The target is Het1p, a fungal protein, and the chain used here may be just one of its domains. The site is mostly helical, with a few adjoining loops, and the binder is a nanobody (VHH) of 120 residues.

Target sequence: MSTFFDEMSKSFADVKVSDGKIDTADFLQASESLVKLFDLLGSSAFTVVKSDMTGNITKIRNKLLEDPANSATLQDLVLTEAKTKTKTATQGLLWLSRGLQFTAQAMRETVDAPGKELTVTFTDAYTKTLSKFHGMLVKPVFKLAMKACPYRKDFFEKLGADQTKVAEQLQKWLEALEGIVKIIMDFFASGNYGKGL

Starting nanobody: EVQLVESGGGLVQPGGSLTLSCAASGSTHDKFITAWYRQAPGKKRELVAGITGPDKQLYMDSVKGRFTISRDNAKNSVYLQMNSLRAEDTAVYYCAAPPTGLYEFEPFYWGQGTLVTVSS

A model of the two together, with the target as the first chain:
């Protein structure tokens, strides 16, 4: 039986990483596949998150298409753009990665605590990751969005009929996503490339 | 660009009811969170209630049980039914939509506000 992970065009587990550098094209394709996960969450509030992530993917893809030789890896893309006046793709990568970090945190809590509903795990993930970038008027709005998360059972059923296969695929995908996010965030910190973005 | 227009404010006695409406243009309420905020004189603007696309609702404790938020997609409008009104509910009420991204340096989209006065 086909699962959500079987239907992905690219899993984070298949993103090429060589000498600590992440292949840009693979990363974008994997990120597009993750954006489709938000369709399974079924929330209008996640429509904004999905749209934001898609826009950031577009910013990075535009840079890859404009300067493929210097954008083949995410790190090279950022380093090259650091030498210019505008940092559109770097900004896109920073915020896309923050969205990926939120998703990874929420899904890790969901996997590690089978008794917790997505409302709880996504709210906790928001608090630990994105909320520090939001003001007092915005935070309640995102917390409201978290209340629209589907029940755990309904969400996992949408991932696939074979729940044993889904659990195995989710673990591999999530571990890879966590690894990619860590590499990106460590890289941004190493040279303060996110300053002012 | 989303534009939001509130209506339905007015003067009402304690214990009375009002229905506020928020009509949207430029986008549809099912594509974003719609929230009602209020600001009483000398106080900070505060969330009152919000609604999502699958009709999930949030109410602050001060209005829970008295206020109901709903959406009519055909009219592209969100409503706040306010019952059992109290003097402390007196405020300018604002309809709002969230900013358009995760890193939101962009402002909320706000309506111009509608005054609700609860007094004898």
């Amino acid at each position: 039986m086909s699962t959500f992970f079987d239907e992905m065009s690219k899993s984070f587990a298949d993103v090429k990483v060589s000498d600590g550098k992440i292949d840009t094209a693979d990363f974008l394709q994997a990120s597009e596949s993750l954006v489709k996960l938000f369709d399974l969450l079924g929330s209008s509030a996640f429509t904004v998150v999905k749209s934001d992530m898609t826009g950031n993917i577009t910013k990075i893809r535009n840079k890859l298409l404009e300067d493929p030789a210097n954008s083949a890896t995410l790190q090279d893309l950022v380093l090259t753009e650091a030498k210019t006046k505008t940092k559109t793709a770097t900004q896109g990568l920073l915020w896309l990665s923050r969205g990926l970090q939120f998703t990874a945190q929420a899904m890790r809590e969901t996997v590690d605590a089978p008794g917790k509903e997505l409302t709880v795990t996504f709210t906790d993930a928001y608090t630990k990751t994105l909320s520090k970038f939001h003001g007092m008027l915005v935070k309640p709005v995102f917390k409201l969005a978290m209340k629209a998360c589907p029940y755990r059972k309904d969400f996992f059923e949408k991932l696939g009929a074979d729940q044993t296969k889904v659990a195995e695929q989710l673990q591999k995908w999530l571990e890879a996503l966590e690894g990619i996010v860590k590499i990106i965030m460590d890289f941004f910190a190493s040279g303060n490339y996110g300053k002012g973005l | 660009e989303v534009q939001l227009v509130e209506s339905g404010g007015g003067l009402v006695q304690p214990g009375g009811s009002l229905t506020l409406s928020c009509a949207a243009s430029g986008s549809t309420h099912d594509k974003f969170i719609t929230a009602w905020y209020r600001q009483a004189p000398g106080k900070k603007r505060e969330l009152v209630a919000g609604i999502t696309g699958p009709d999930k609702q949030l109410y602050m404790d001060s209005v829970k049980g008295r206020f109901t938020i709903s959406r009519d997609n055909a009219k592209n409008s969100v409503y706040l039914q306010m019952n059992s009104l109290r003097a402390e509910d007196t405020a300018v009420y604002y309809c709002a939509a969230p900013p358009t991204g995760l890193y939101e340096f962009e402002p909320f989209y706000w309506g111009q506000g509608t005054l609700v006065t609860v007094s004898s």

On the target, the site includes hydrophobic residues such as A45, V48, W95, L137, V141, F142 and L144, along with the polar or charged S44, D52, H134 and K147. Numbering runs sequentially along each chain and follows no antibody scheme. All structures and effects described here come from computation, and none from experiment. Each variant mutates the nanobody and is compared with the parent sequence, the best design up to that point.

## I51V/K56G

What happens when CDR2 takes the mutations I51V/K56G? Predicted binding is weaker, and the parent sequence stays. In the parent, I51 only grazes target L144, while K56 rests against target A148. The variant cannot be placed reliably, so its contacts are unknown. Glycine removes a side chain and frees the backbone, which may unsettle the loop, but the two mutations cannot be separated.

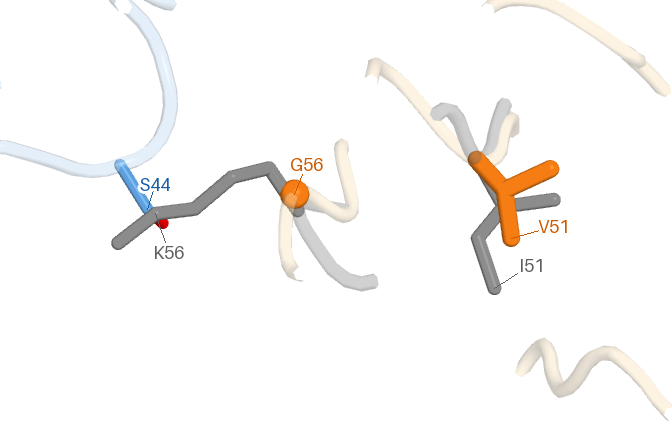
I51V/K56G near target S44, with the old binder laid onto the new pose, old side chains in gray, new ones in orange and the target in blue. These views use one predicted model apiece and draw its polar contacts as dashes; the text follows the consensus of the predictions, so the two can differ.

## Y103K

How does Y103K, in CDR3, affect the complex? It is predicted to stabilize it, and is carried forward. The tyrosine lies against target W95 and hydrogen-bonds to target K59. The lysine keeps the W95 contact, plausibly through its long hydrocarbon stem, but gives up the hydrogen bond. These contacts alone do not explain the gain.

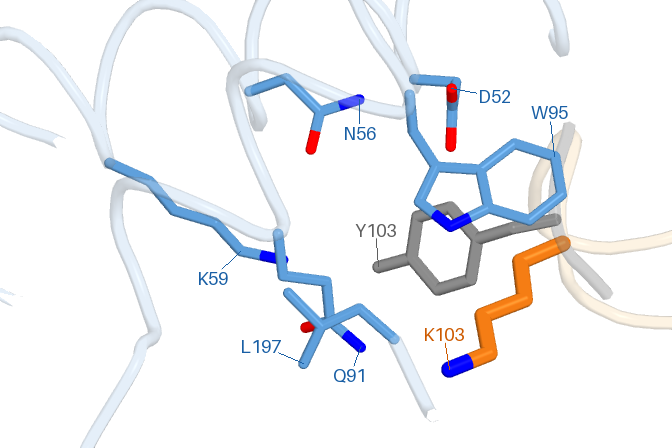
Y103K among target D52, N56, K59, Q91, W95 and L197.

## Q57F

What does Q57F do in CDR2? It leaves predicted binding about the same and is not kept. Glutamine has only a glancing contact with target L144, whereas phenylalanine hydrogen-bonds to target K147 through its backbone, an interaction that needs no aromatic ring. Elsewhere, binder I33 gains contact with target A45 and binder T52 loses target L144, changes that may offset each other.

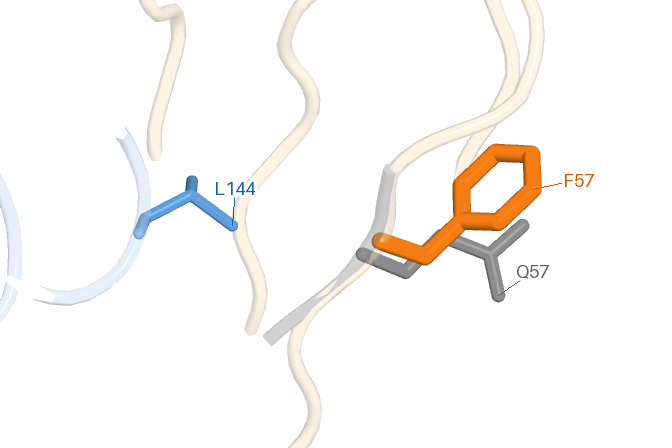
Q57F beside target L144.

## D30Y/K56D/K103W

How does D30Y/K56D/K103W, with one mutation in each CDR, compare with the parent? It is inferior by the score. The new tryptophan reaches target V49, D52, W95, G99 and L130 and hydrogen-bonds to D52. However, binder position 56 goes from resting on target K147 and A148 to skimming them, and position 30 loses its faint contact with target S44. The cause cannot be assigned, but richer contacts at one residue clearly need not improve the whole design.

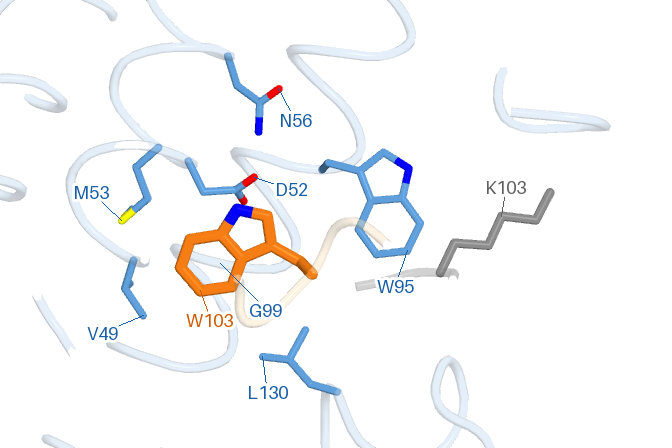
K103W with target V49, D52, W95, G99 and L130, the old binder overlaid on the new pose.

## G50S/L58I/K103I

What follows from G50S/L58I/K103I? The set is predicted to destabilize the complex greatly, and no trustworthy pose emerges. In the parent, G50 sits at the edge of target L144, L58 presses on that same leucine, and K103 meets target W95. Added bulk at 50 or branching near the backbone at 58 and 103 could disturb these fits.

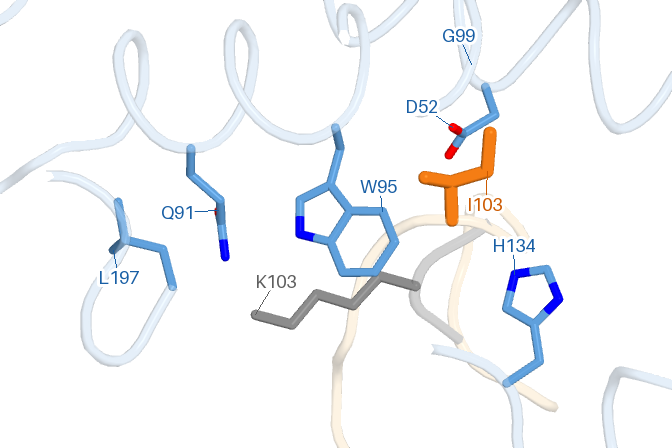
K103I with target D52, Q91, W95, G99, H134 and L197.

## Q57T/E106F

Does Q57T/E106F change predicted binding? Not appreciably, so the parent is retained. Threonine 57 makes the same backbone hydrogen bond to target K147 that phenylalanine does, suggesting that the side chain there matters little. In CDR3, E106 brushes target L137 and V138, and its aromatic replacement finds no lasting partner.

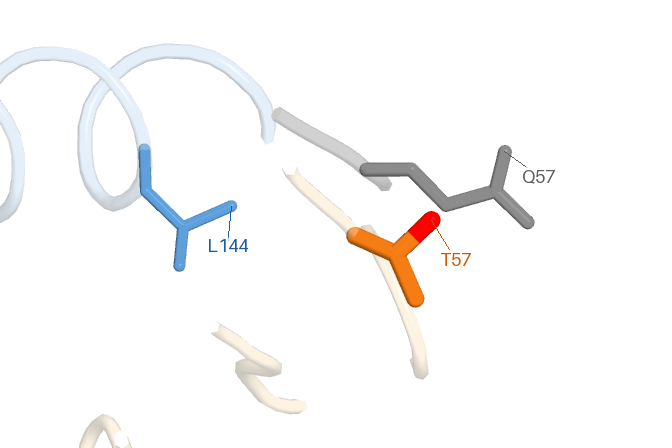
Q57T next to target L144.

## I51L/L102I

What comes of exchanging isomers in I51L/L102I? The pair is predicted to be harmful. Binder position 51 remains marginal to target L144. Position 102 keeps its backbone hydrogen bonds to target D52 and H134, but its side chain leaves target W95 and F142 and meets L130. Leucine branches farther from the backbone than isoleucine and may fit those aromatic rings better, though I51L could share the blame.

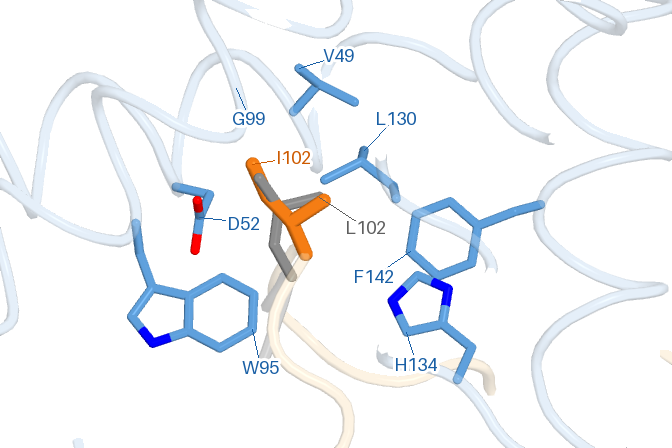
L102I among target D52, W95, L130, H134 and F142.

## I51V/T52I/F105Y

How does the nanobody respond to I51V/T52I/F105Y? Its predicted binding is much weaker, and its position on the target becomes uncertain. In the parent, I51 hardly reaches the target, T52 lies on target L144 and A148, and F105 lies on target F133 and H134. The tyrosine hydroxyl might be hard to accommodate, or CDR2 might change shape, but there are no dependable new contacts to decide between them.

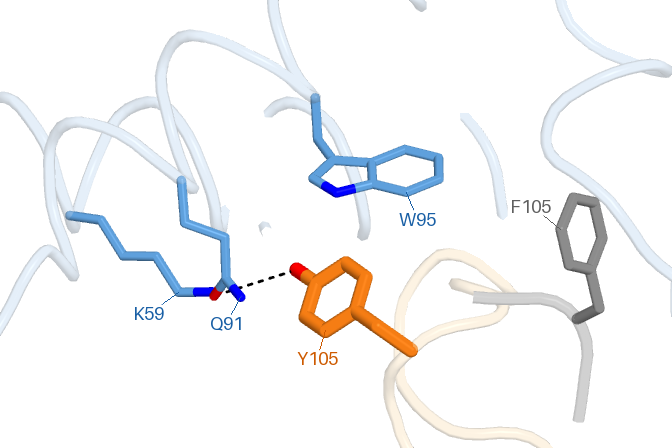
F105Y with target K59, Q91 and W95, the old binder superimposed on the new pose.

## T100I/E106F

What is the effect of T100I/E106F in CDR3? This variant is superior by the score and becomes the parent sequence. Threonine 100 only skims target V48, whereas isoleucine settles against target A45, V141 and F142, a nonpolar patch suited to a side chain with no hydroxyl. F106 trades slight contact with target L137 and V138 for slight contact with D52. Binder L47 also gains target V141, and binder L102 exchanges target F142 for G99. The contacts point toward I100, although this pair does not isolate it.

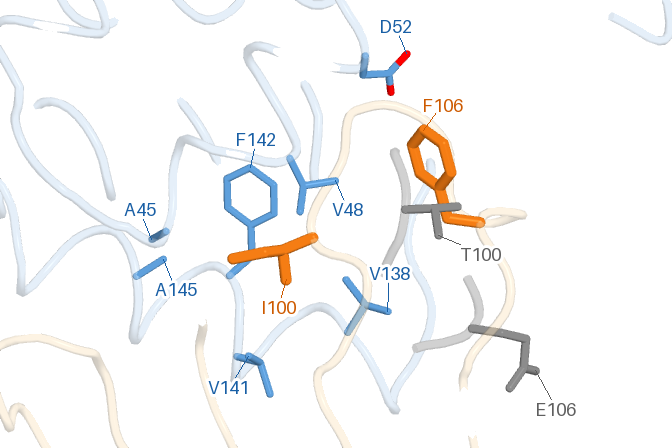
T100I/E106F with target A45, V48, D52, V141 and F142, the old binder laid onto the new pose.

## T52V/E104N

Where does T52V/E104N leave the design? These mutations are predicted to destabilize the complex. Valine is close to threonine in shape and preserves the contact with target L144. E104 lies against target H134, but the shorter, uncharged asparagine merely grazes target V138, and binder L58 also loses target P140. Lost reach at 104 is a plausible cause, though untested alone.

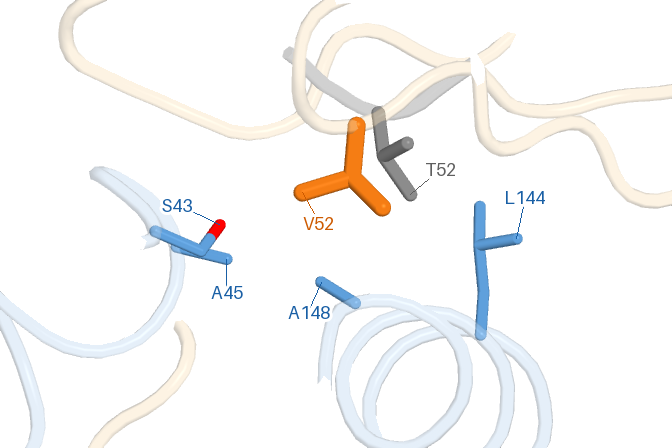
T52V near target S43, A45, L144 and A148.

## I100Q

What does I100Q do on its own? It weakens predicted binding, so isoleucine stays. Glutamine gives up target A45, V141 and F142 and makes only a faint contact with V48. Binder P99 gains target V138, L102 returns from target G99 to F142, and L58 loses target P140. This single mutation supports the inference that position 100 suits a compact hydrophobic side chain better than a polar one.

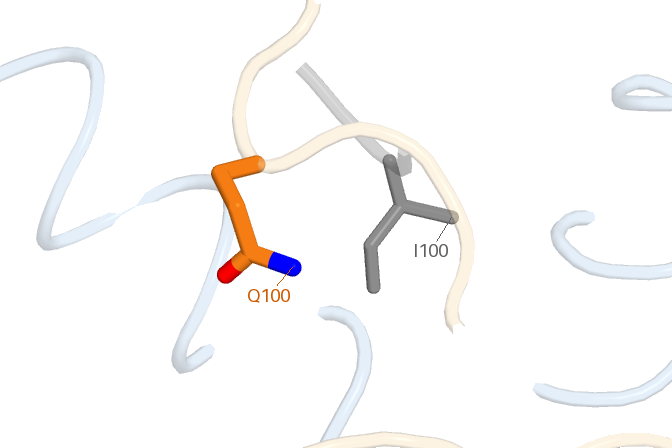
I100Q with the old binder overlaid on the new pose and no target residue near enough to draw.

## P98M/K103W

How does CDR3 fare with P98M/K103W? The variant is far inferior by the score and has no reliable placement. In the parent, P98 rests on target V141, and K103 contacts target W95 while sitting near the like charge of target K59. Any relief from removing that charge is evidently outweighed. Losing proline may loosen the loop, and tryptophan may crowd it. Both variants containing K103W lose ground, but neither tests it alone.

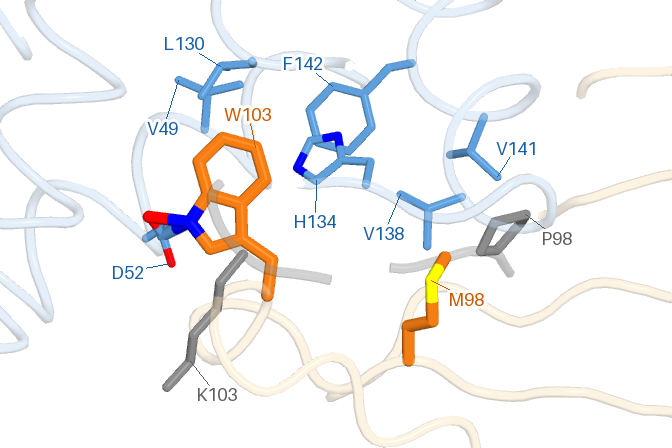
P98M/K103W with target V49, D52, H134, V138, V141 and F142.

## K31T/T52F

What results from K31T/T52F? The pair is predicted to be helpful, and both mutations join the parent sequence. Where T52 contacts target L144, phenylalanine spreads over target A45, V141 and A145 and forms a backbone hydrogen bond to S44. The small alanines plausibly leave room for a broad ring. Binder position 31 loses its light contact with target S44 and T47.

The pose also shifts. Binder D61 forms a salt bridge with target K147, L47 gains target L144, I33 moves from target V141 and A145 to V48, and L58 loses target P140. The benefit may come from this whole rearrangement.

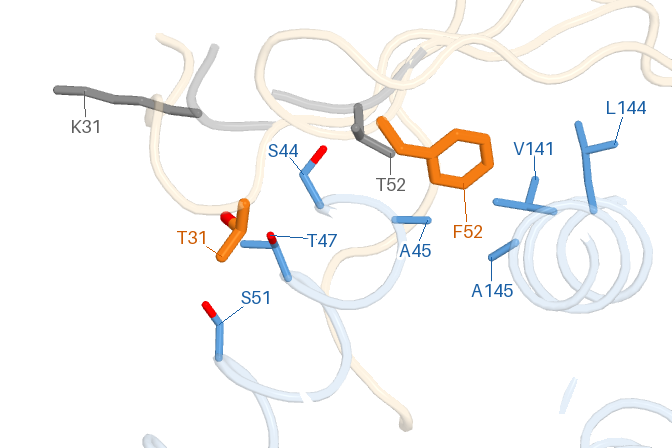
K31T/T52F with target S44, A45, T47, V141, L144 and A145, the old binder superimposed on the new pose.

## I33V/Q57T

What difference does I33V/Q57T make? It is predicted to be harmless but no help, and is not adopted. Shortening isoleucine to valine in CDR1 turns a firm contact with target V48 into light ones with V48 and V141. Binder position 57 has no consistent partner before or after. The extra carbon at 33 appears dispensable in this pose.

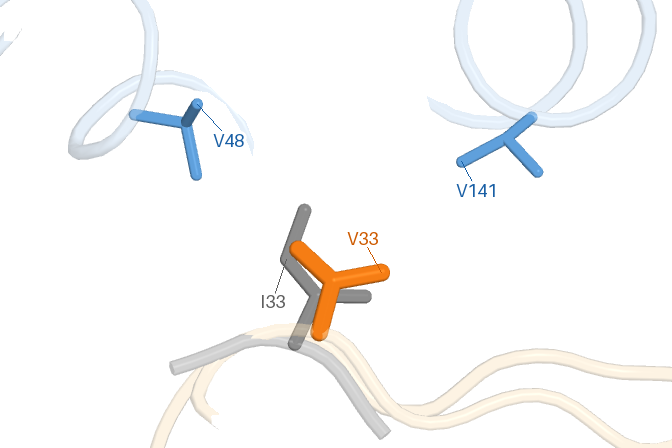
I33V beside target V48 and V141.

## T34L/P98V/G101S

How does T34L/P98V/G101S compare? It is about level by the score, and the parent stands. Binder position 34 makes no steady contact either way, and serine 101 skims target V48, D52 and F142 as glycine does. Valine 98 lacks proline's contact with target V141, and binder K56 loses target A148. Proline at 98 is therefore not essential, at least in this combination.

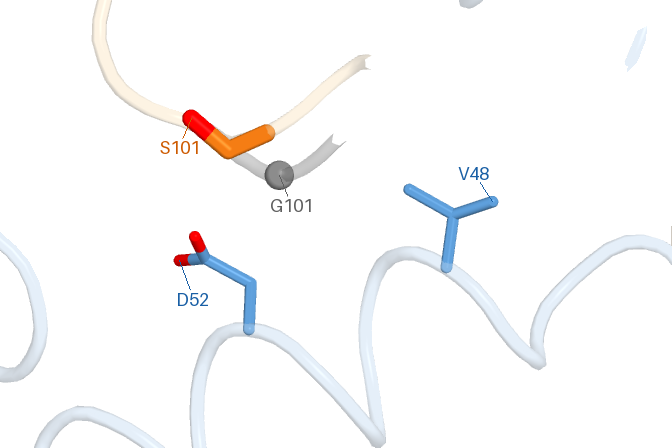
G101S near target V48 and D52.

## P54H/I100Y/L102Y

What happens with the aromatic residues of P54H/I100Y/L102Y? They are predicted to be very harmful, and the binding pose is left unresolved. In the current parent, P54 and I100 lightly touch target S44 and V48, respectively. L102 is enclosed by target D52, W95, L130 and F142, with backbone hydrogen bonds to D52 and H134. Tyrosines may be too bulky for this stretch of CDR3, though the histidine could also contribute.

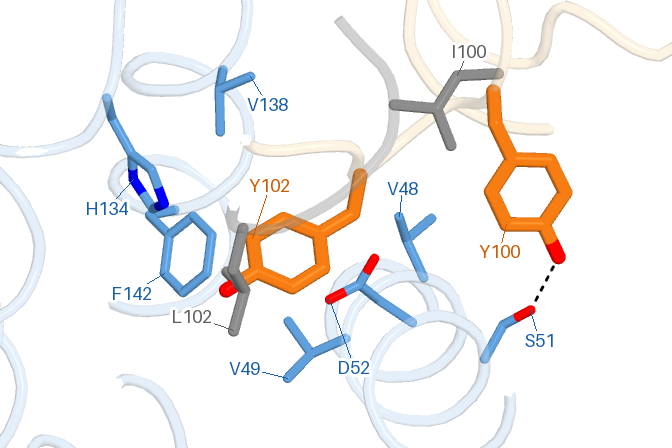
I100Y/L102Y with target V48, D52, H134, V138 and F142, the old binder laid onto the new pose.

## I33V/K56V/G101S

What does I33V/K56V/G101S do to predicted binding? It makes it stronger, and all three mutations are kept. Position 101, previously in loose contact with target V48, D52 and F142, now forms a backbone hydrogen bond to target H134. V33 leaves target V48 and grazes V141, while V56 replaces lysine's packing against target A148 with light contact across S43, S44, A45 and A148. I33V and G101S each appear in earlier neutral variants, so either K56V or the combination may be responsible.

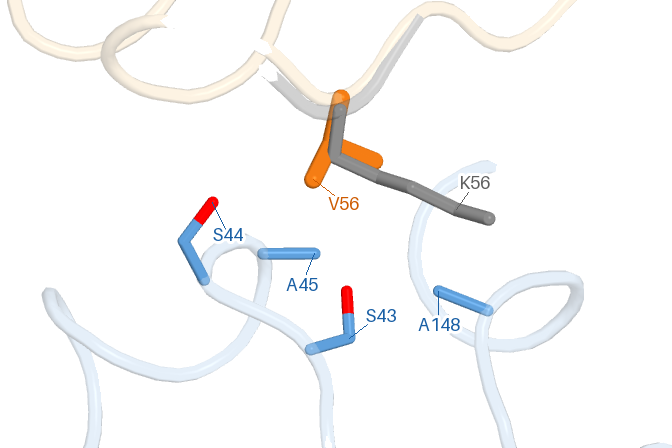
K56V with target S43, S44, A45 and A148.

## What does Het1p want from a binder?

The best design carries K31T/I33V/T52F/K56V/T100I/G101S/Y103K/E106F. Its predicted binding is far stronger than that of the starting nanobody, and its interface is modelled with confidence.

Final sequence: EVQLVESGGGLVQPGGSLTLSCAASGSTHDTFVTAWYRQAPGKKRELVAGIFGPDVQLYMDSVKGRFTISRDNAKNSVYLQMNSLRAEDTAVYYCAAPPISLKEFFPFYWGQGTLVTVSS

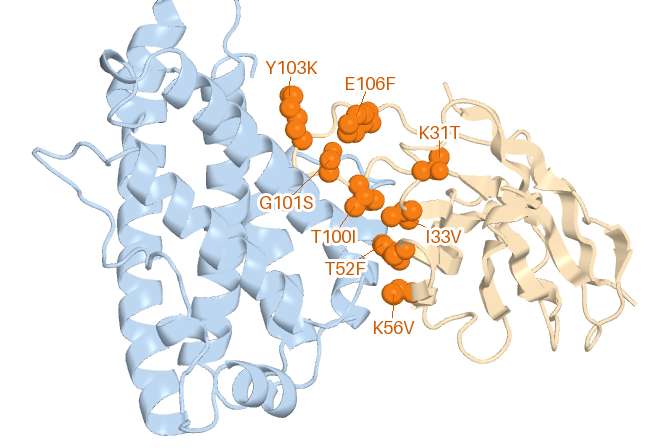
The whole final complex, with the target in pale blue, the binder in pale orange and side chains that differ from the start as orange spheres.

The predictions favor hydrophobic cover for the target's helices: an aromatic ring at binder position 52 against target A45, V141, L144 and A145, and isoleucine at 100 against target V48, V141 and F142. Binder L47 and L58 extend this cover around target L144, binder Y37, F108 and W110 gather on target L137, and an acidic residue at 61 pairs with target K147.

In CDR3, they favor a small residue at 101 and leucine at 102, both with backbones bonded to target H134, followed by lysine at 103 against target W95 and L197, and glutamate at 104 against target H134 and V138. Binder position 57 tolerates the changes tried but gains nothing from them.

The clearest thing to avoid is polar glutamine at 100. On the less direct evidence of combined mutations, the predictions also disfavor tyrosines at 100 and 102, isoleucine at 102, tryptophan or isoleucine at 103, asparagine at 104, glycine or aspartate at 56, and replacements for I51.